# Binder variants against a DUF2170 family protein

The target was a DUF2170 family protein from Xanthomonadales.

Target sequence: MASRRRLVNLIKAAVPLLKRQILIDAIDVTPVAGEVPVIEIAFPGSERLAIYVTDAGSQLLCISYLWRDDEVRPRLRARLMETLLDLNPSVPLSSFGRIGSHFVLVGALSPAASPADMALELATLGDNGRDALATLAEFLV

Starting binder: MDLFGLLIETIKAAAAERRLSEAIEYYRKQSKNEKLSPEERATAQSVLTVLDNYAVYYAYLRKRRQ

This is the structural model for those sequences.
């Protein structure tokens, strides 16, 4: 599919820029089978969460999966959700949400995004995910 | 039904994983259909974004099971 090839090419061009920006040598880019073209970007040996990228037509979506619903302390769930909403206006280039039974970070790029745009998005989303896991651990079982 | 109502119903259907691939194909075509108004095409694109979020999620879940 031409959309997947274009997405793979963009991500591969972004990888050298991303490596310099986050100072990580090992970055794995892997197609993922599914209903739509998805590329997984993994950081083996790092605490950075994998990022899943797809071409949604009007935008490129970048997604990290933070926690399952059942990993959140039941008594703190409402407080966690309020906290995530309060954080969203200040989180750069991505936002907290839920998809299915997972809490996530989602960022979006123009379909015309350059490799530099993609590298910045991936670096920033990865930072946000790492920071969220560290800061919000008190809400988890 | 207004836009947000439509998106909420789309989320419910997508969470049930009911005919996701057919819905994606339909709304992809609608988003590019020159016979629709620009507003109707934009609505289709908003629905498509919801569907794509769930398609990626189900791909992620399948990959973790391997």

All structures and binding effects described here were computed, and none was measured.

## The third helix and its surroundings

The binder mutation K63->R left predicted binding about the same. Both side chains lay against target V32 and formed a salt bridge with target E40, suggesting that either positive group sufficed. The starting design was retained.

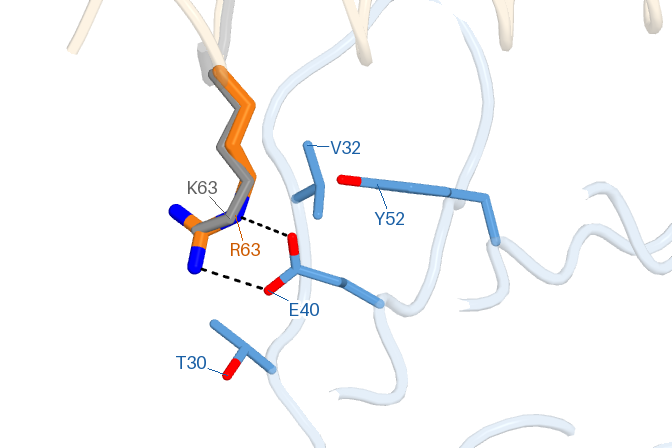
K63->R near target T30, V32, E40 and Y52, with the old side chain gray, the new one orange and target residues blue. Only one of the repeated predictions is pictured each time, with dashes for its possible hydrogen bonds; the text follows the consensus of the predictions, so the two can differ.

With A55->E, predicted binding was far weaker. The alanine in helix 3 had rested on target V36, whereas the variant could not be placed on the target with confidence. A charged group was probably ill suited to this nonpolar contact.

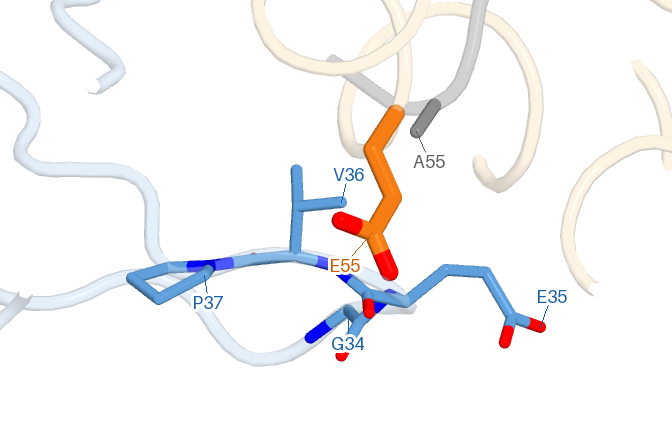
A55->E, laid onto the earlier design's pose near target G34, E35, V36 and P37.

R19->D + N53->I was predicted to improve binding and became the best design so far. In helix 3, N53 had contacted target I99, and isoleucine also reached target L61, plausibly covering more hydrophobic surface. In the binder's loop, R19 had lacked a stable partner, while D19 sat near the like charge of target E35. Contacts from binder I24 to target V36 and binder V56 to target I63 disappeared, as did binder Q45's hydrogen bond to target S58. Neither mutation was tested alone, and both were carried forward.

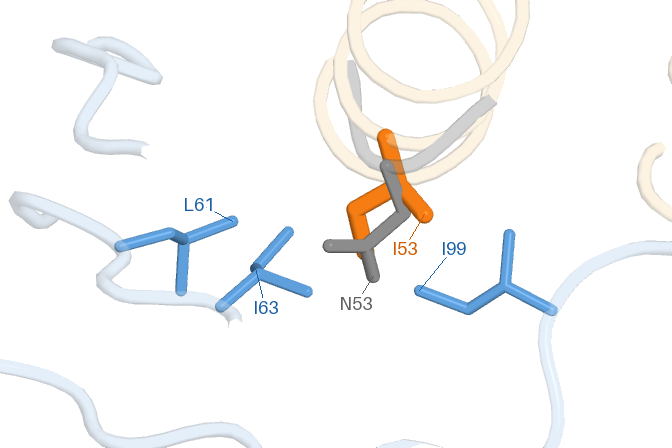
N53->I beside target L61, I63 and I99.

For binder L61->Y, the predicted effect was negative. This helix 3 leucine had only grazed target H102, and tyrosine packed against it more fully, so the contacts did not explain the loss.

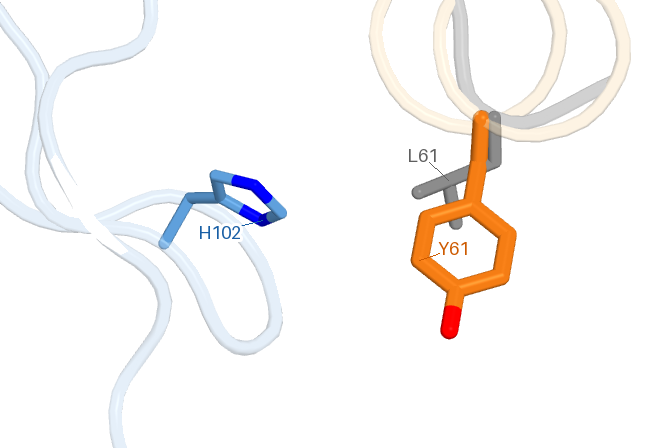
Binder L61->Y beside target H102.

D52->Y + V56->R greatly weakened predicted binding and left no reliable model of the complex. Binder D52 had brushed target V36, D55 and A56, while V56, one helical turn away, had nestled against target V38 and T54. A long, charged arginine may have fitted poorly there, although the tyrosine could also have contributed.

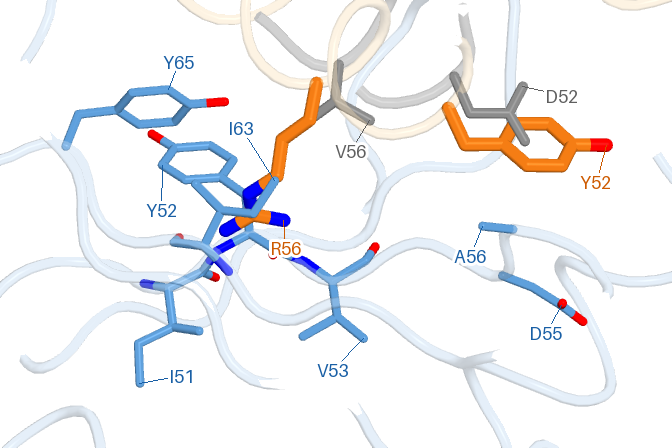
D52->Y + V56->R, laid onto the earlier design's pose near target Y52, D55, A56, I63 and Y65.

On its own, V56->Q was predicted to impair binding severely. No dependable placement emerged, so even a neutral polar residue could not replace valine against target V38 and T54. The site appeared to prefer a compact hydrophobic side chain.

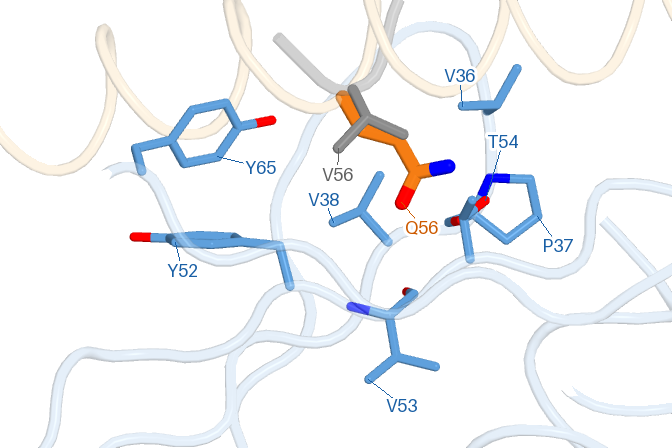
V56->Q, laid onto the earlier design's pose near target V38, Y52, T54 and Y65.

The variant L20->S + L61->V had much weaker predicted binding. In helix 2, binder position 20 exchanged a marginal contact with target E35 for a backbone hydrogen bond to it. However, V61 lacked leucine's light touch on target H102, and binder Y54 stopped packing against target G100. The two mutations' contributions could not be separated.

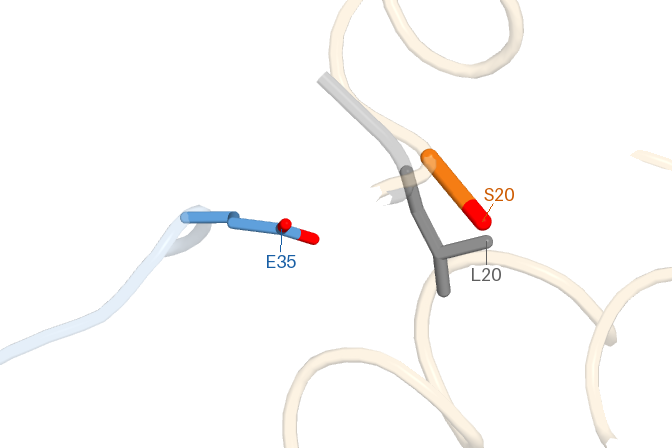
L20->S beside target E35.

Y60->F made little difference to predicted binding and was not kept. Both rings lay against target Y52, Y65 and H102, implying that the aromatic surface at this helix 3 position mattered more than the hydroxyl.

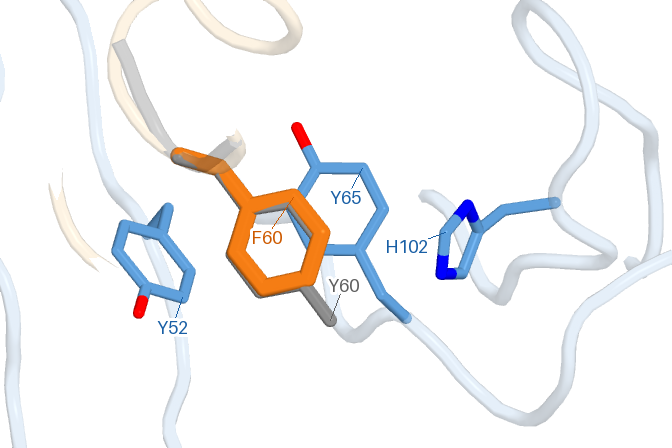
Y60->F among target Y52, Y65 and H102.

## The target surfaces around E35 and H102

In the binder's loop, R18->E had a neutral predicted effect and was set aside. Both residues only skimmed target E35, perhaps too loosely for the charge reversal to matter.

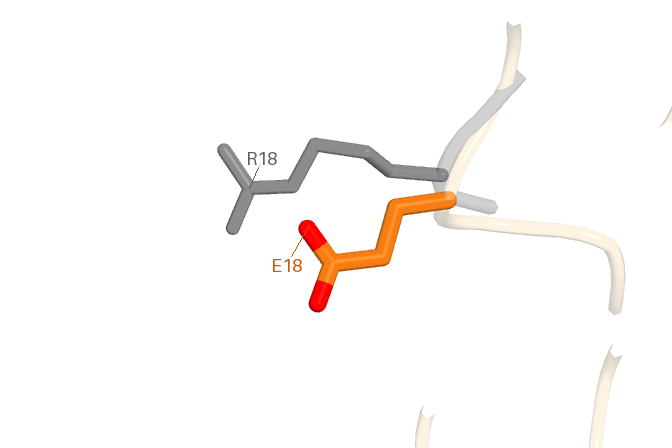
R18->E, with no target residue close enough to be drawn.

After R18->K, predicted binding was essentially unchanged. Lysine kept the positive charge and the faint contact with target E35, to which binder L20 gained a backbone hydrogen bond. The best design so far retained R18.

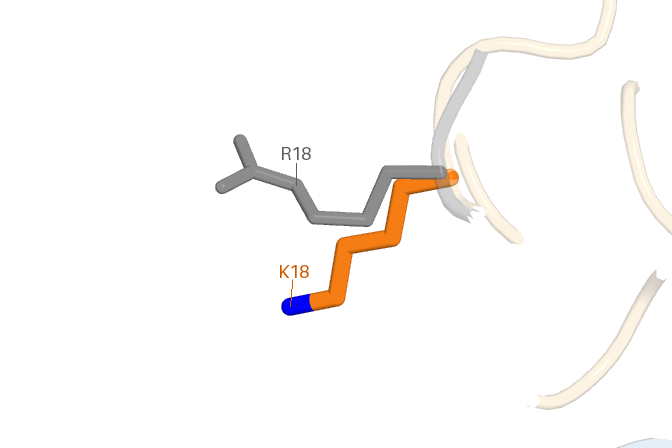
R18->K, with no target residue within drawing range.

R28->G + Y57->H was predicted to impair binding. In helix 3, Y57 had lain against target Y65, I99, G100 and H102 and hydrogen-bonded to S101 and H102. The smaller histidine still touched I99 and H102 but traded those bonds for one to Y65, and binder Y60 lost contact with target H102. Binder position 28 had no stable target contact in either form, although glycine might have destabilized helix 2.

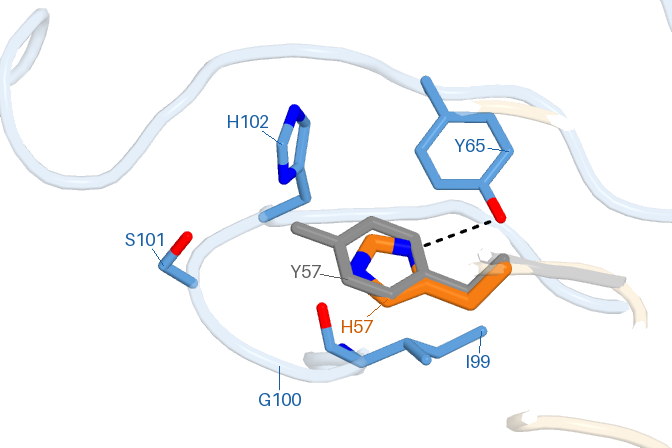
Y57->H among target Y65, I99, G100, S101 and H102.

The predicted effect of A55->K was strongly negative. Where alanine had met target V36, lysine yielded no trustworthy bound arrangement. Together with the glutamate variant, this suggested that the site disfavored charge of either sign.

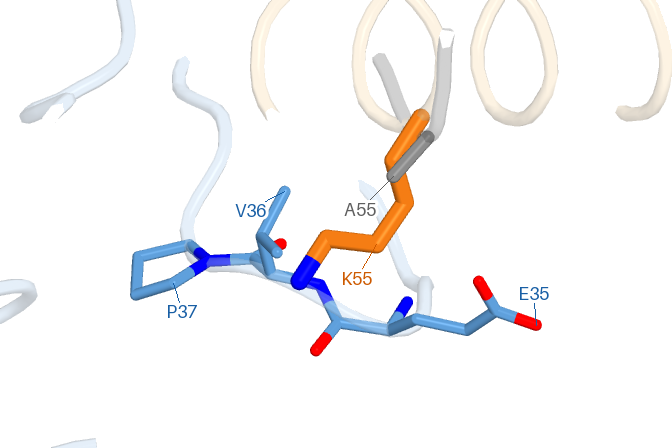
A55->K, laid onto the earlier design's pose near target E35, V36 and P37.

With Y57->L, predicted binding was weaker. Leucine preserved packing against target Y65, I99 and H102 but gave up the G100 contact and the hydrogen bonds to S101 and H102. Binder Y60 again parted from target H102, while binder I24 regained target V36. Hydrophobic contact alone seemed unable to replace tyrosine's reach and polar tip.

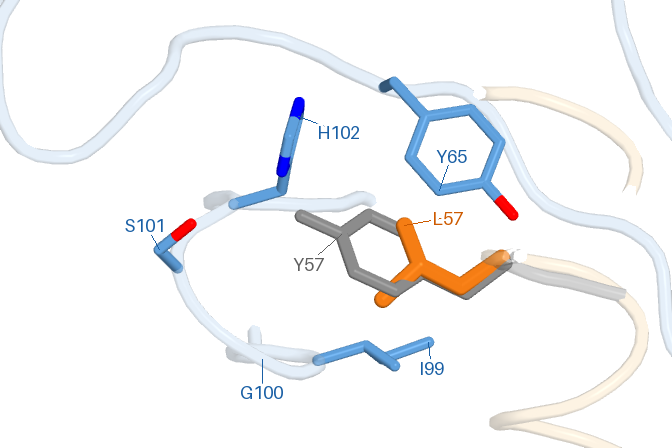
Y57->L among target Y65, I99, G100, S101 and H102.

L20->P weakened predicted binding. Leucine's slight contact with target E35 vanished, which hardly accounted for the result. Proline, with its constrained backbone and missing amide hydrogen, may have altered the start of helix 2.

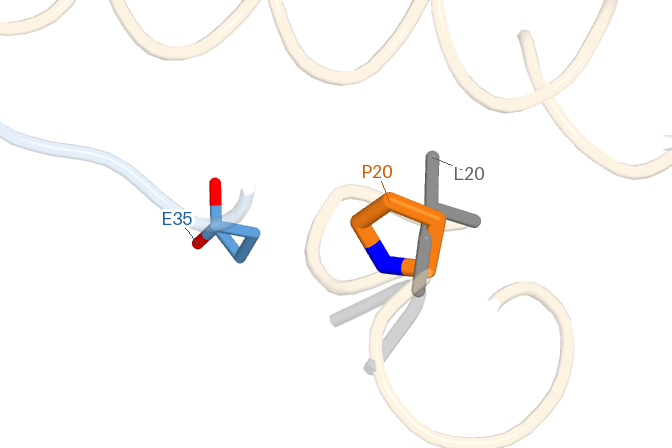
L20->P near target E35.

## The binding face of the third helix

A59->G + L61->V was predicted to impair binding greatly, leaving the binder's position uncertain. Binder A59 had lightly touched target V32, A33 and G34, and binder L61 had grazed target H102. Glycine and valine both favor helices less than the residues they replaced, so helix 3 may have loosened. Both variants containing L61->V fared very poorly, but that mutation was never isolated.

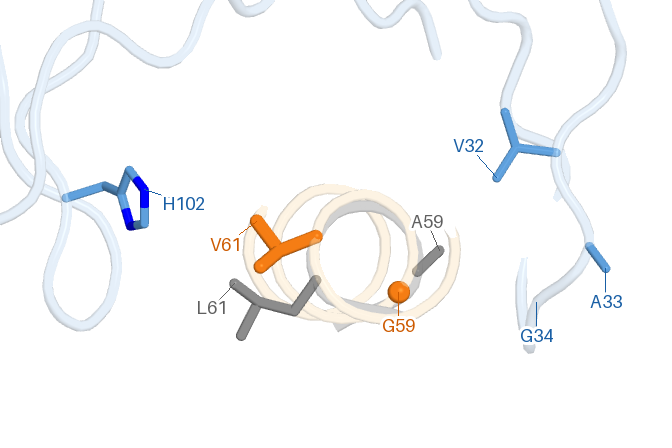
A59->G + L61->V, laid onto the earlier design's pose near target V32, A33, G34 and H102.

With D52->I, predicted binding was stronger, and this variant became the best design so far. Aspartate had made only glancing contacts with target V36, D55 and A56, whereas isoleucine packed against V36 and A56. Binder L20 also gained a backbone hydrogen bond to target E35. The benefit plausibly came from added nonpolar contact and the removal of a negative charge near target D55.

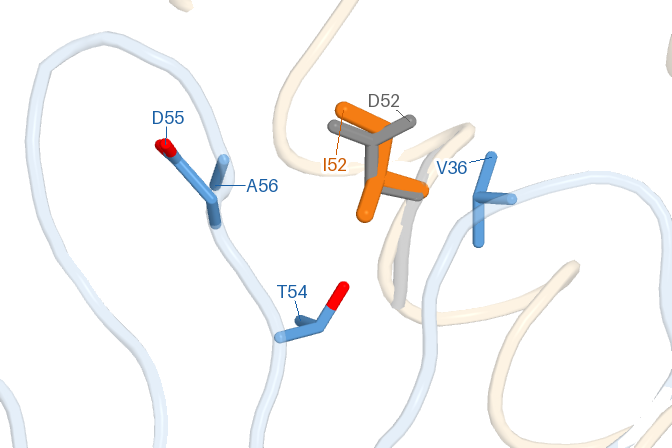
D52->I beside target V36, T54, D55 and A56.

For Y57->H + Y60->R, the predicted effect was strongly negative. Histidine again replaced the hydrogen bonds to target S101 and H102 with one to Y65, while arginine kept target Y52 and Y65 but lost H102. Binder K63 stopped packing against target E40, and binder R64 lost both a hydrogen bond to target H102 and its proximity to the like-charged target R68. Removing both tyrosines may have unsettled this end of the interface.

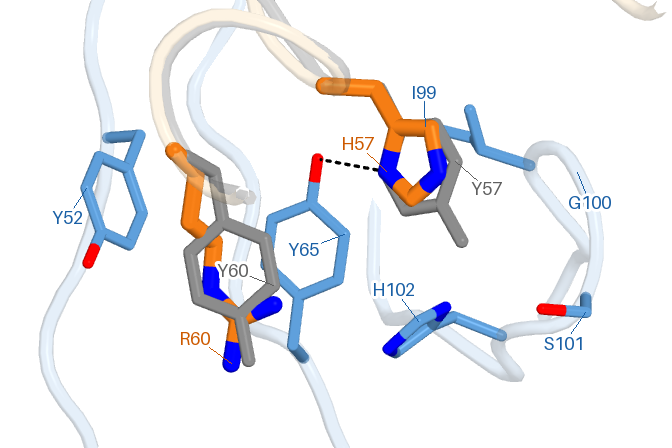
Y57->H + Y60->R among target Y52, Y65, I99, G100, S101 and H102.

I53->V + A55->W left predicted binding about level with the best design so far and was not adopted. Valine kept target I99 but no longer reached target L61. Tryptophan extended beyond alanine's partner, target V36, to G34, E35 and V38, and hydrogen-bonded to E35. Binder I52 shifted from target V36 to T54, and target E35 bonded to binder S21 in place of L20 and was no longer near binder D19. Gains and losses may have cancelled, but position 55 evidently had room for a large ring in this combination.

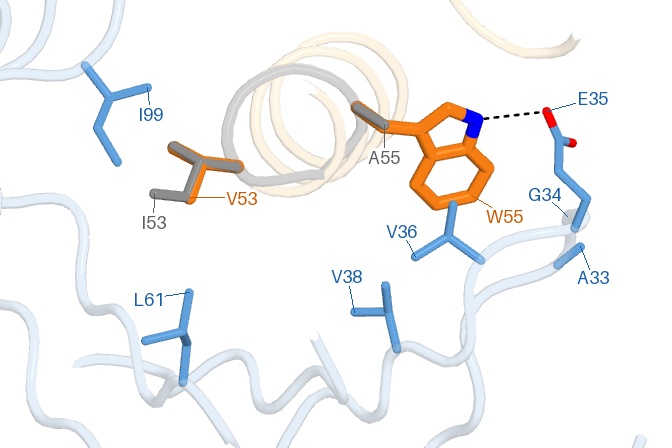
I53->V + A55->W near target G34, E35, V36, V38, L61 and I99.

## The interface as a whole

The best design overall carried R19->D + D52->I + N53->I. Its predicted binding was far stronger than that of the starting design, and its interface was modelled with confidence.

Final binder: MDLFGLLIETIKAAAAERDLSEAIEYYRKQSKNEKLSPEERATAQSVLTVLIIYAVYYAYLRKRRQ

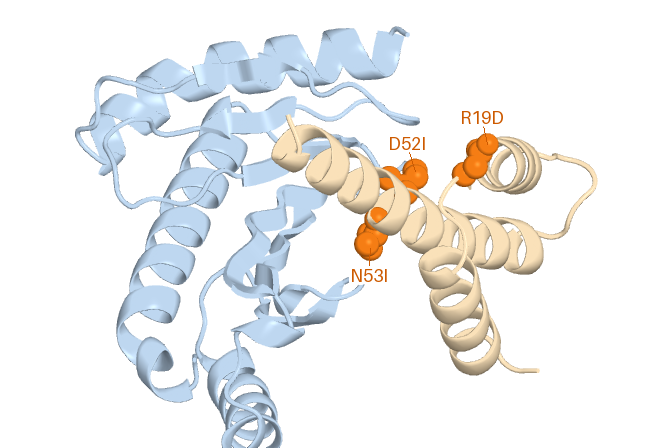
The final complex, with the target pale blue, the binder pale orange and side chains that differ from the start as orange spheres.

The predictions favored an interface carried by helix 3, with a hydrophobic center: binder I52 against target V36 and A56, binder I53 against target L61 and I99, and a compact binder V56 against target V38 and T54. An uncharged residue suited binder position 55, where alanine sufficed.

Further along the binder, they favored tyrosine at 57, hydrogen-bonded to target S101 and H102, and an aromatic ring at 60 against target Y52, Y65 and H102. Either lysine or arginine served at 63, opposite target E40. Binder Q45 and Y54 bonded to the backbone of target A56 and G100, respectively, but were never varied.

The binder changes to avoid, on these predictions, were charge at 55, longer polar side chains at 56, and loss of the tyrosine at 57. Keeping binder L20 and L61 was also favored despite their modest contacts, as was, more tentatively, keeping glycine out of the helices.